Sequence changes in a minibinder against a CHC2-type zinc finger protein

The target is a zinc finger CHC2-type domain-containing protein from Acidobacteriota.

Target sequence: MAIANEEIFKLKQSIKLSEVMRSRGVELKRKGKQMFGLCPFHAEETPSLAVDDGKGLWNCLGKCGVGGDVFSFIQKIDSCSFQAAFALLTENGNRKSENKKPKYKARKPTAEL

Starting binder sequence: MNDDYLEAKAELIFDFKAEIERGQYSEESLERFLQKLKENGLDADAEFFEKTYRKFAELIKKRLAQ

The two are predicted to dock like this:
Amino acid sequence: MAIANEEIFKLKQSIKLSEVMRSRGVELKRKGKQMFGLCPFHAEETPSLAVDDGKGLWNCLGKCGVGGDVFSFIQKIDSCSFQAAFALLTENGNRKSENKKPKYKARKPTAEL
Amino acid sequence: MNDDYLEAKAELIFDFKAEIERGQYSEESLERFLQKLKENGLDADAEFFEKTYRKFAELIKKRLAQ
């Protein structure tokens, strides 16, 4: 997988993480610098999902504790590879293809640490 | 319900994770982060993060000390 770091950086700068998350049905309320909502990856009644658009990070502060950047979010919510998440985000910036099926294999996240 | 509690926790966690992304992780930065969590009444979170990140740091140290 050889997407250049510069391309990844530019894409992250062009993306508002909260908007990507809202497009996947995550409801977020702003509180200061962060936004909060219900985590889409586990069931709970109390908002524990935190999002910081300035840093480009999200984290569940509750049971599951998952978090990351916009790529981690797309990989988890769409159950797809990093390459598929990257392609999706570049396509959403310009246009969409209907009936598109991923040809990418599911792969481990490469940027999560 | 303590929404201020969540906001403080989120800010501390994001500041720490941003340091990691910039390659600025160290045992000193970990200890500082844990102390900030405790100062904000987040002792359980401090225990969780200490166990998670200190164990990782120790594994790295063992690999370097061969």

All structures and binding outcomes described here are computed, not measured.

Trial 1 makes the swaps Glu7→Tyr and Ala10→Trp in the binder's first helix, and predicted affinity decreases sharply. In the parent sequence, Ala10 rests against target Gln34 and Phe36, while Glu7 grazes the same patch. The variant cannot be placed reliably on the target. Two large rings may crowd this surface, although their effects cannot be separated.

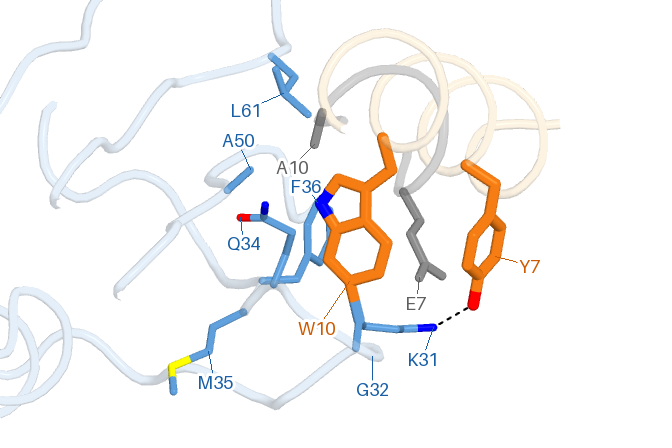
Ala10→Trp and Glu7→Tyr near target Lys31, Gln34 and Phe36, with old side chains gray, new ones orange and target residues blue. In every panel, a dashed line is a polar contact in that particular model; the text follows the consensus of the predictions, so the two can differ.

Trial 2 combines Leu6→Met and Glu11→Asp, and predicted affinity is about unchanged. Methionine keeps the leucine's hydrophobic contacts with target Phe36 and Leu61 and also reaches Ser48. Either acid at position 11 only brushes target Gln34. Both swaps preserve the local chemistry, which probably explains the tolerance.

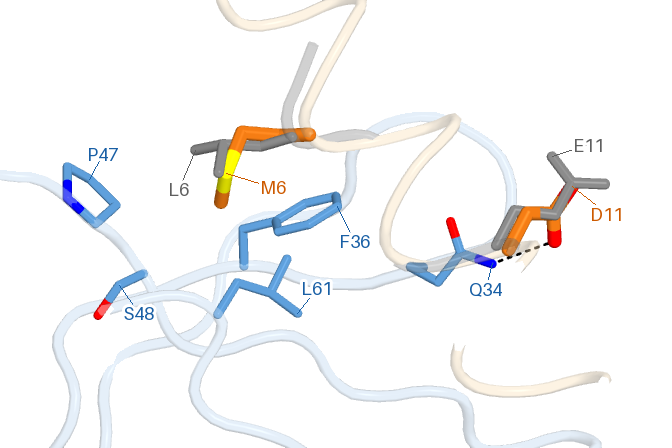
Leu6→Met and Glu11→Asp near target Gln34, Phe36, Ser48 and Leu61.

Trial 3, with Glu7→Leu and Phe14→Asn, gives a far poorer predicted binder. No dependable complex emerges. Glu7 is peripheral, but Phe14, also in the first helix, lies across the target's strands, touching Gln34, Ala50 to Asp52 and Leu57 to Asn59. A small polar amide cannot cover that surface as a phenyl ring does, making Asn14 the likelier cause.

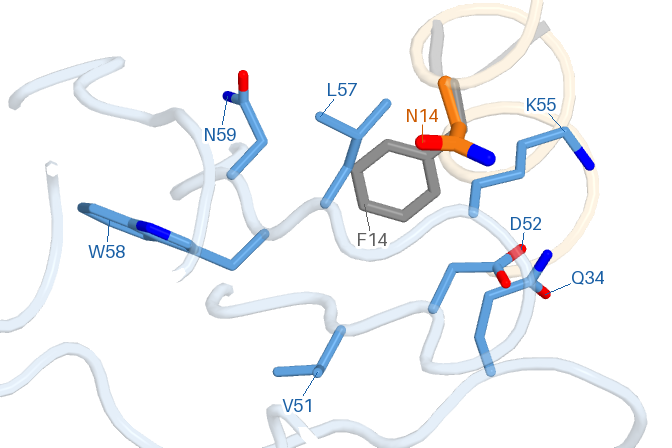
Phe14→Asn, laid onto the earlier pose, near target Gln34, Val51, Leu57 and Trp58.

Trial 4 introduces Lys17→Met in the first helix and Phe48→His in the third, and the variant is predicted to bind more tightly. Lys17 hydrogen-bonds to target Asn59, whereas the nonpolar methionine lies against target Leu57 and Gly68. Phe48 has no lasting contact, but histidine hydrogen-bonds to the backbone of target Lys63 and Cys64. The binder shifts, giving up Lys9's contacts with target Leu61 while Thr52 gains a hydrogen bond to the target Gly65 backbone. Either swap could supply the gain, and both enter the parent sequence.

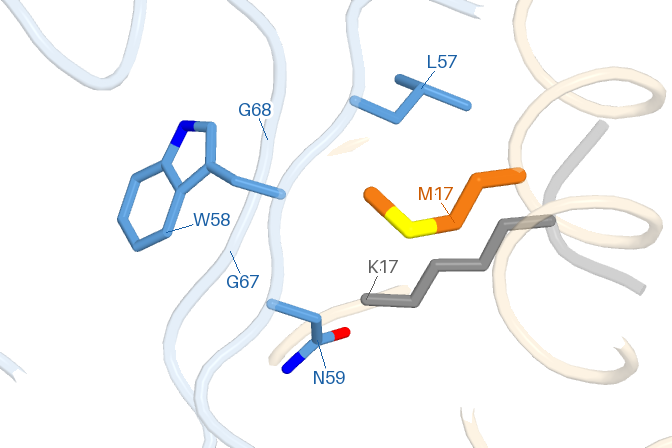
Lys17→Met near target Leu57, Asn59 and Gly68.

In trial 5, Glu21→Tyr and Tyr53→Arg make the binder's predicted affinity decrease. Tyr21 trades the glutamate's salt bridge to target Lys12 for contacts with target Leu57, Gly68 and Asp69. In the third helix, Tyr53 hydrogen-bonds to target Asn59, but arginine finds no stable partner. The pose moves, and His48 and Thr52 lose their bonds to target Lys63 and Gly65, suggesting a loosened hold on that loop.

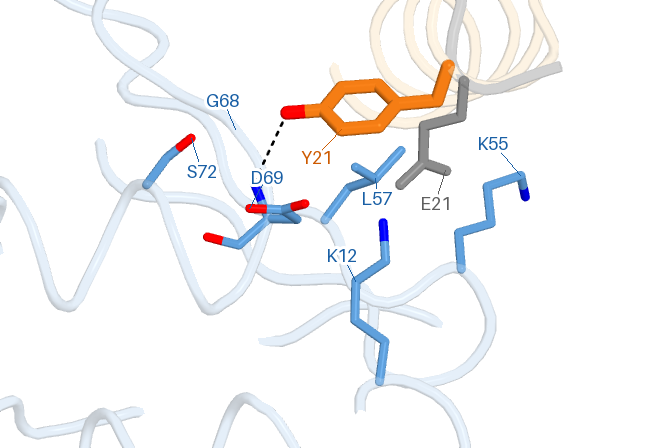
Glu21→Tyr near target Lys12, Leu57, Gly68 and Asp69.

Trial 6 pairs Glu21→Tyr with Leu6→Val, and the result is a comparable predicted binder. The shorter valine keeps target Phe36 but loses Leu61. Tyr21 again replaces the salt bridge, now also hydrogen-bonding to target Ser72. Since Tyr21 can be accommodated, Arg53 becomes the stronger suspect in trial 5.

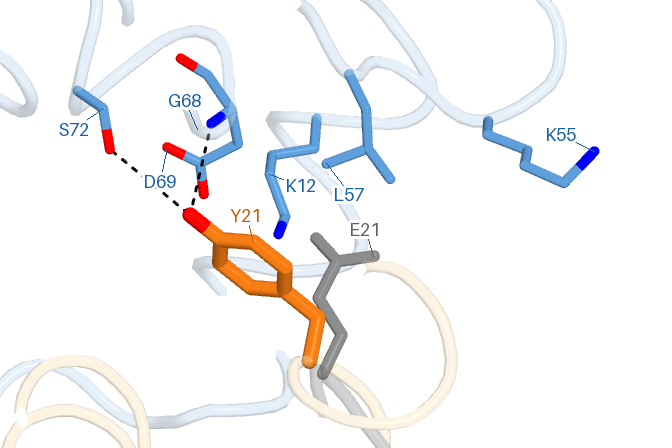
Glu21→Tyr near target Lys12, Leu57, Asp69 and Ser72.

Trial 7 tests Leu6→Phe with Leu64→Val, and predicted affinity holds roughly level. Phe6 retains target Phe36 and Leu61 and adds Ser48, while Val64, late in the third helix, still meets target Asn5. Position 6 appears to accept hydrophobic side chains of quite different sizes.

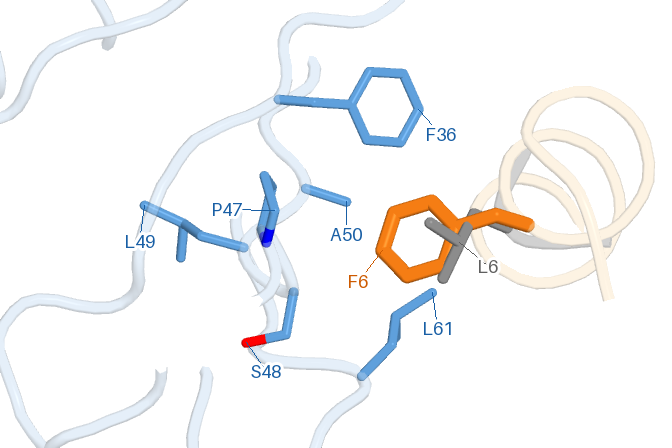
Leu6→Phe near target Phe36, Ser48 and Leu61.

Trial 8 joins Leu6→Met to Met17→Ala, and the variant is predicted to bind much more weakly. Met6 makes the same contacts as in trial 2, where it was tolerated, so suspicion falls on Ala17. Its methyl group still touches target Leu57 but cannot reach Gly68, and His48 and Thr52 lose contacts with the target's Cys64 to Val66 stretch. A long side chain at 17 may help seat the neighboring third helix.

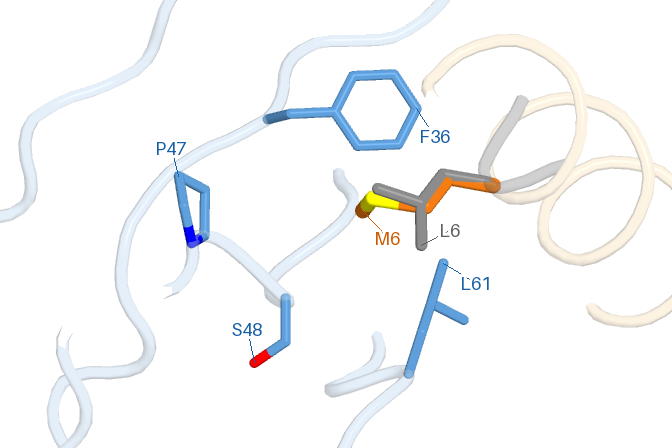
Leu6→Met near target Phe36, Ser48 and Leu61.

Trial 9 brings Phe49→Asp and Arg63→Tyr into the third helix, with little change in predicted affinity. Phe49 only skims target Asn59 and Cys60, and aspartate makes no regular contact. Arg63 forms a salt bridge with target Asp69 and lies against Ile8, Phe71 and Phe82, whereas tyrosine meets target Pro109 in a shifted pose. A new salt bridge from Glu7 to target Lys31 may compensate, but the contacts do not fully explain the even outcome.

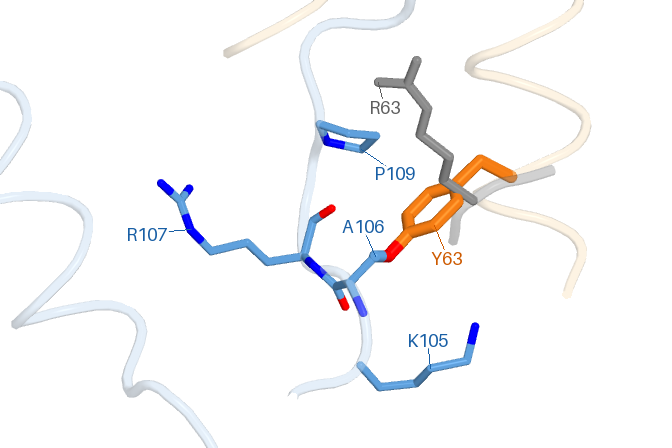
Arg63→Tyr near target Arg107 and Pro109, with the old binder laid onto the new pose.

Trial 10 combines Phe14→Asn with Arg63→Leu, and predicted affinity decreases steeply. The variant has no credible placement on the target. Leucine cannot make the arginine's salt bridge, but trial 9 shows that this loss can be absorbed. Asn14, shared with trial 3, again points to the importance of the aromatic ring.

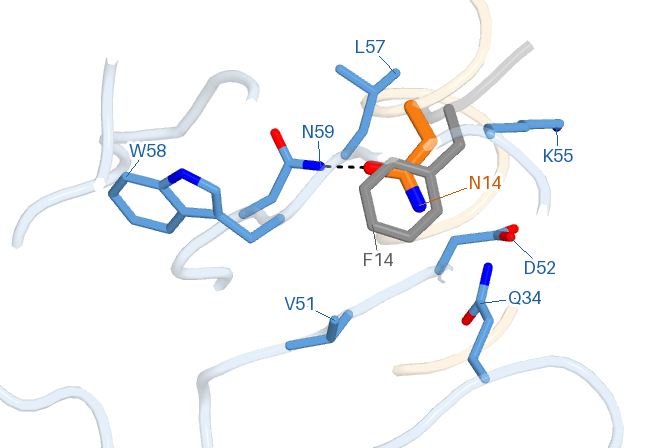
Phe14→Asn near target Gln34, Val51, Leu57 and Trp58.

Trial 11, with Phe14→Tyr and Gln66→Tyr, yields a poorer predicted binder. Tyr14 keeps most of the phenylalanine's contacts, loses target Val51 and hydrogen-bonds to the backbone of target Ala50 and Asn59. At the binder's tail, Tyr66 just reaches target Ala2, where glutamine had no steady partner. Burying a hydroxyl costs its bonds to water, and the new bonds at 14 may not repay that cost.

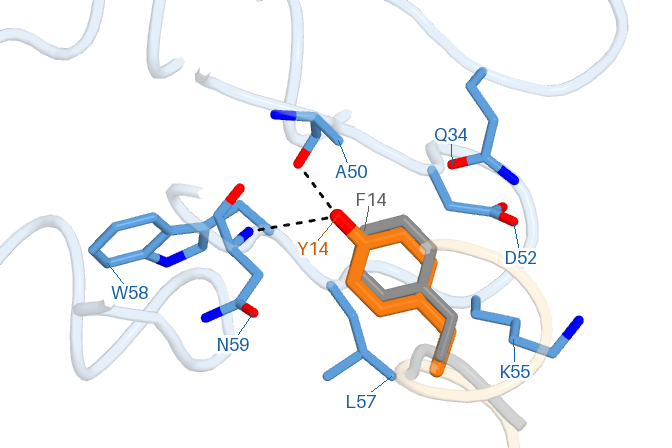
Phe14→Tyr near target Ala50, Leu57, Trp58 and Asn59.

With Phe56→Glu and Leu64→Thr, the trial 12 variant is predicted to bind more weakly. Phe56, in the third helix, covers target Leu57, Gly68 and Asp69, and Leu64 touches target Asn5. Neither replacement holds a contact, and His48 and Thr52 lose their bonds to target Lys63 and Gly65. Glutamate seems ill suited to a site between a leucine and another acid, though Thr64 may contribute.

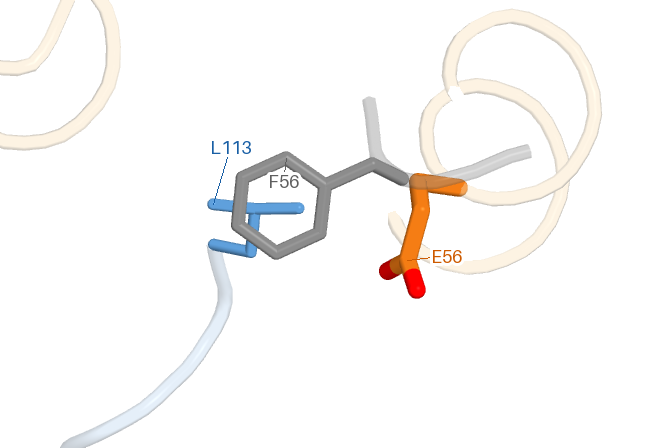
Phe56→Glu near target Leu113, with the old binder laid onto the new pose.

Trial 13 makes Leu6→Ile and Arg63→Phe, and predicted affinity decreases. Isoleucine preserves the contacts with target Phe36 and Leu61. Phe63 gives up the arginine's salt bridge and hydrophobic contacts, merely grazing target Gly67 to Asp69 and Ser72 as the binder shifts. Position 63 is the likelier cause, but given the tolerance of tyrosine there, the lost charge alone is an incomplete explanation.

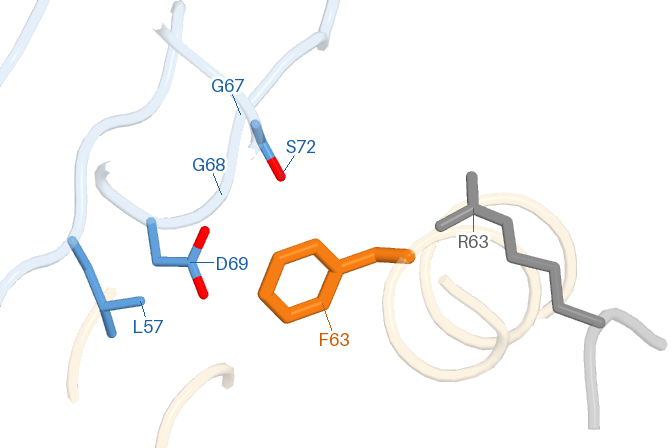
Arg63→Phe near target Gly68, Asp69 and Ser72, with the old binder laid onto the new pose.

Trial 14 introduces Glu7→Met and Lys55→Arg, producing a better predicted binder. Where Glu7 makes only glancing contact, methionine settles against target Lys31 and Phe36. Its flexible, nonpolar chain plausibly suits the lysine's hydrocarbon stem and the aromatic ring. Binder position 55 stays clear of the target with either residue, so Met7 offers the more direct explanation, without being isolated. Both swaps pass into the parent sequence.

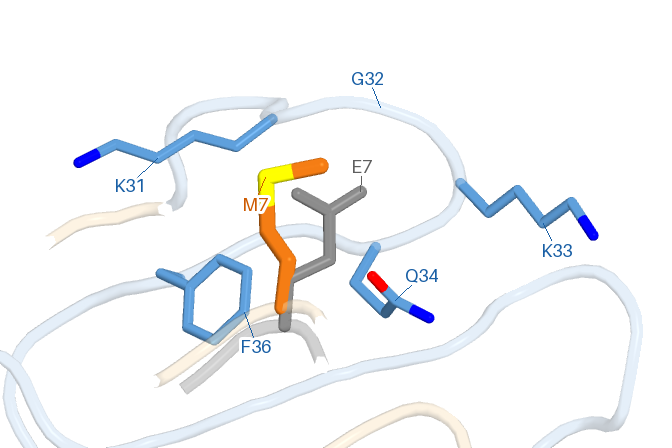
Glu7→Met near target Lys31, Gln34 and Phe36.

In trial 15, Met1→Ser and Asp43→Ala are made together, and predicted affinity increases. Both positions lie in binder loops and have no persistent target contact before or after. Elsewhere, Ala10 loses target Phe36 and Phe49 loses target Leu61, so the contacts do not account for the gain. This variant becomes the parent sequence.

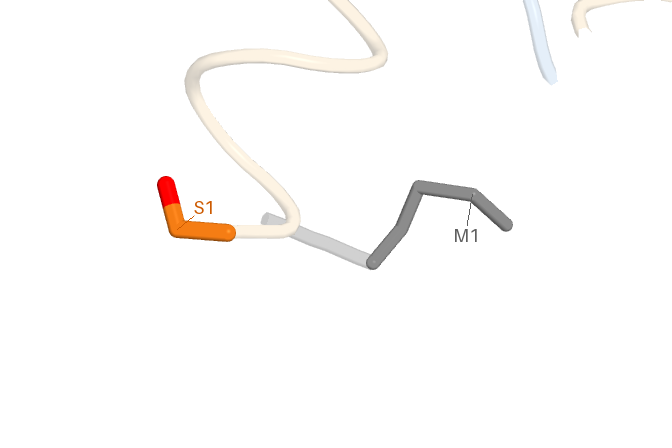
Met1→Ser, with the old binder laid onto the new pose and no target residue close enough to draw.

Trial 16 tests Asp3→Glu with Phe56→Tyr, and the variant is predicted to bind more weakly. Either acid at position 3 forms a salt bridge with target Lys31. Tyr56 stays against target Leu57 and Gly68 and hydrogen-bonds to Asp69. With so much preserved, the contacts give no clear reason for the decrease.

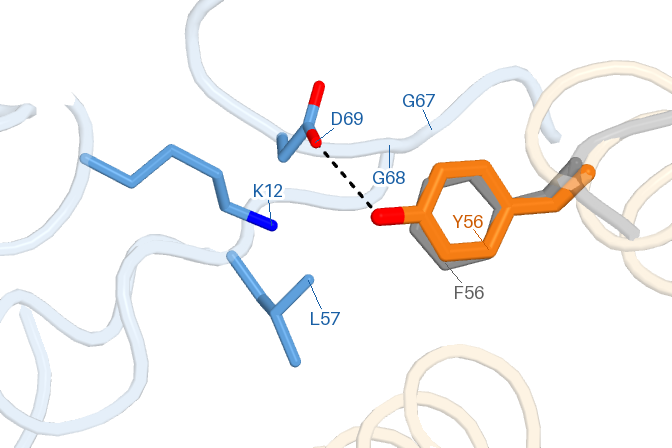
Phe56→Tyr near target Leu57, Gly68 and Asp69.

Trial 17, carrying Ala18→Phe and Gln66→Leu, is a poorer predicted binder. Phe18, in the first helix, touches only target Lys55, just as alanine does, and Leu66 meets target Phe82 in place of a faint contact with Ala2. Although His48 and Phe49 gain contacts, Tyr53 loses its hydrogen bond to target Asn59. The added bulk may disturb the fit.

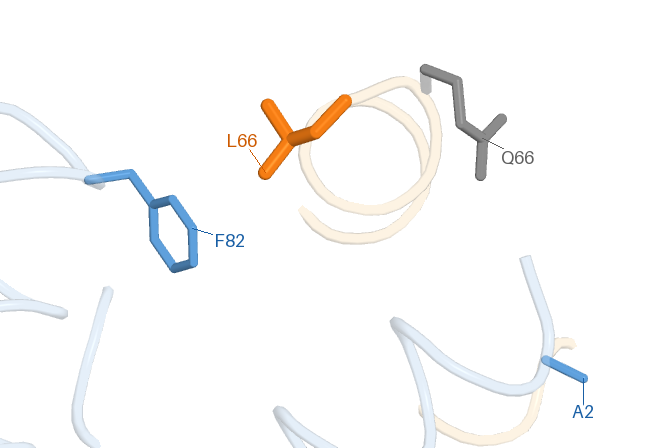
Gln66→Leu near target Ala2 and Phe82.

Trial 18 combines Met7→Asp with Phe56→Tyr, and predicted affinity decreases. The short, charged aspartate only brushes target Lys31 and Phe36, against which methionine sits closely. Tyr56 keeps the phenylalanine's contacts and again hydrogen-bonds to target Asp69. Both variants containing it fare worse, so its hydroxyl may be unhelpful, although it is never tested alone.

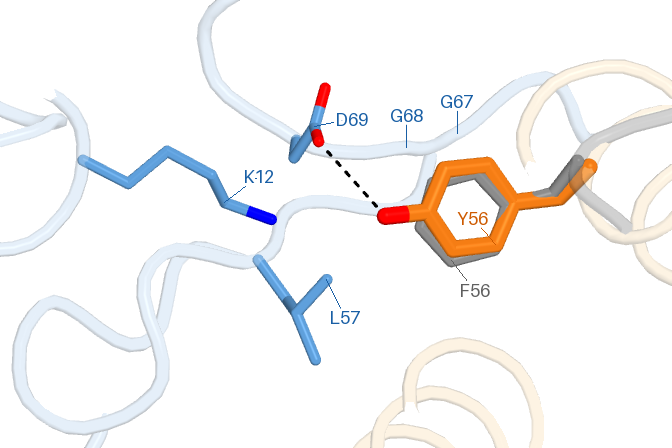
Phe56→Tyr near target Lys12, Leu57, Gly68 and Asp69.

The best design is the parent sequence established in trial 15. It carries Ser1, Met7, Met17, Ala43, His48 and Arg55, has a confidently modelled interface, and is predicted to bind much more tightly than the starting binder.

Final binder sequence: SNDDYLMAKAELIFDFMAEIERGQYSEESLERFLQKLKENGLAADAEHFEKTYRRFAELIKKRLAQ

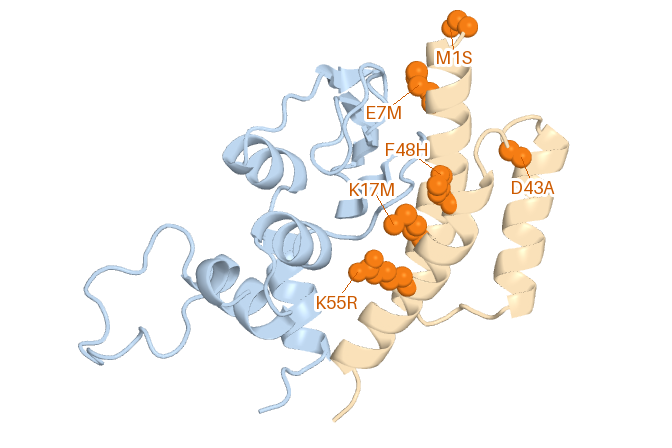
The whole final complex, with the target pale blue, the binder pale orange and side chains that differ from the start as orange spheres.

Against this target, the predictions favor a largely hydrophobic first helix on the binder: Phe14 across the target's strands, long nonpolar Met17 against target Leu57 and Gly68, Met7 against target Lys31 and Phe36, and a hydrophobic residue of adaptable size at 6. In the third helix they favor Phe56 beside target Leu57, His48 and Thr52 bonding to the backbone of the target's Lys63 to Gly65 loop, and Tyr53 bonding to target Asn59. Binder Asp3, Asp15, Glu21 and Arg63 pair with target Lys31, Lys55, Lys12 and Asp69, respectively, although the last two can be replaced in some combinations.

Because every swap has a partner, the warnings remain inferences. The predictions chiefly disfavor asparagine at binder position 14, alanine at 17, and large rings together at 7 and 10. They also count against acids at 7 and 56, arginine at 53, bulk at 18, and tyrosine in place of Phe14 or Phe56, even where it adds a hydrogen bond.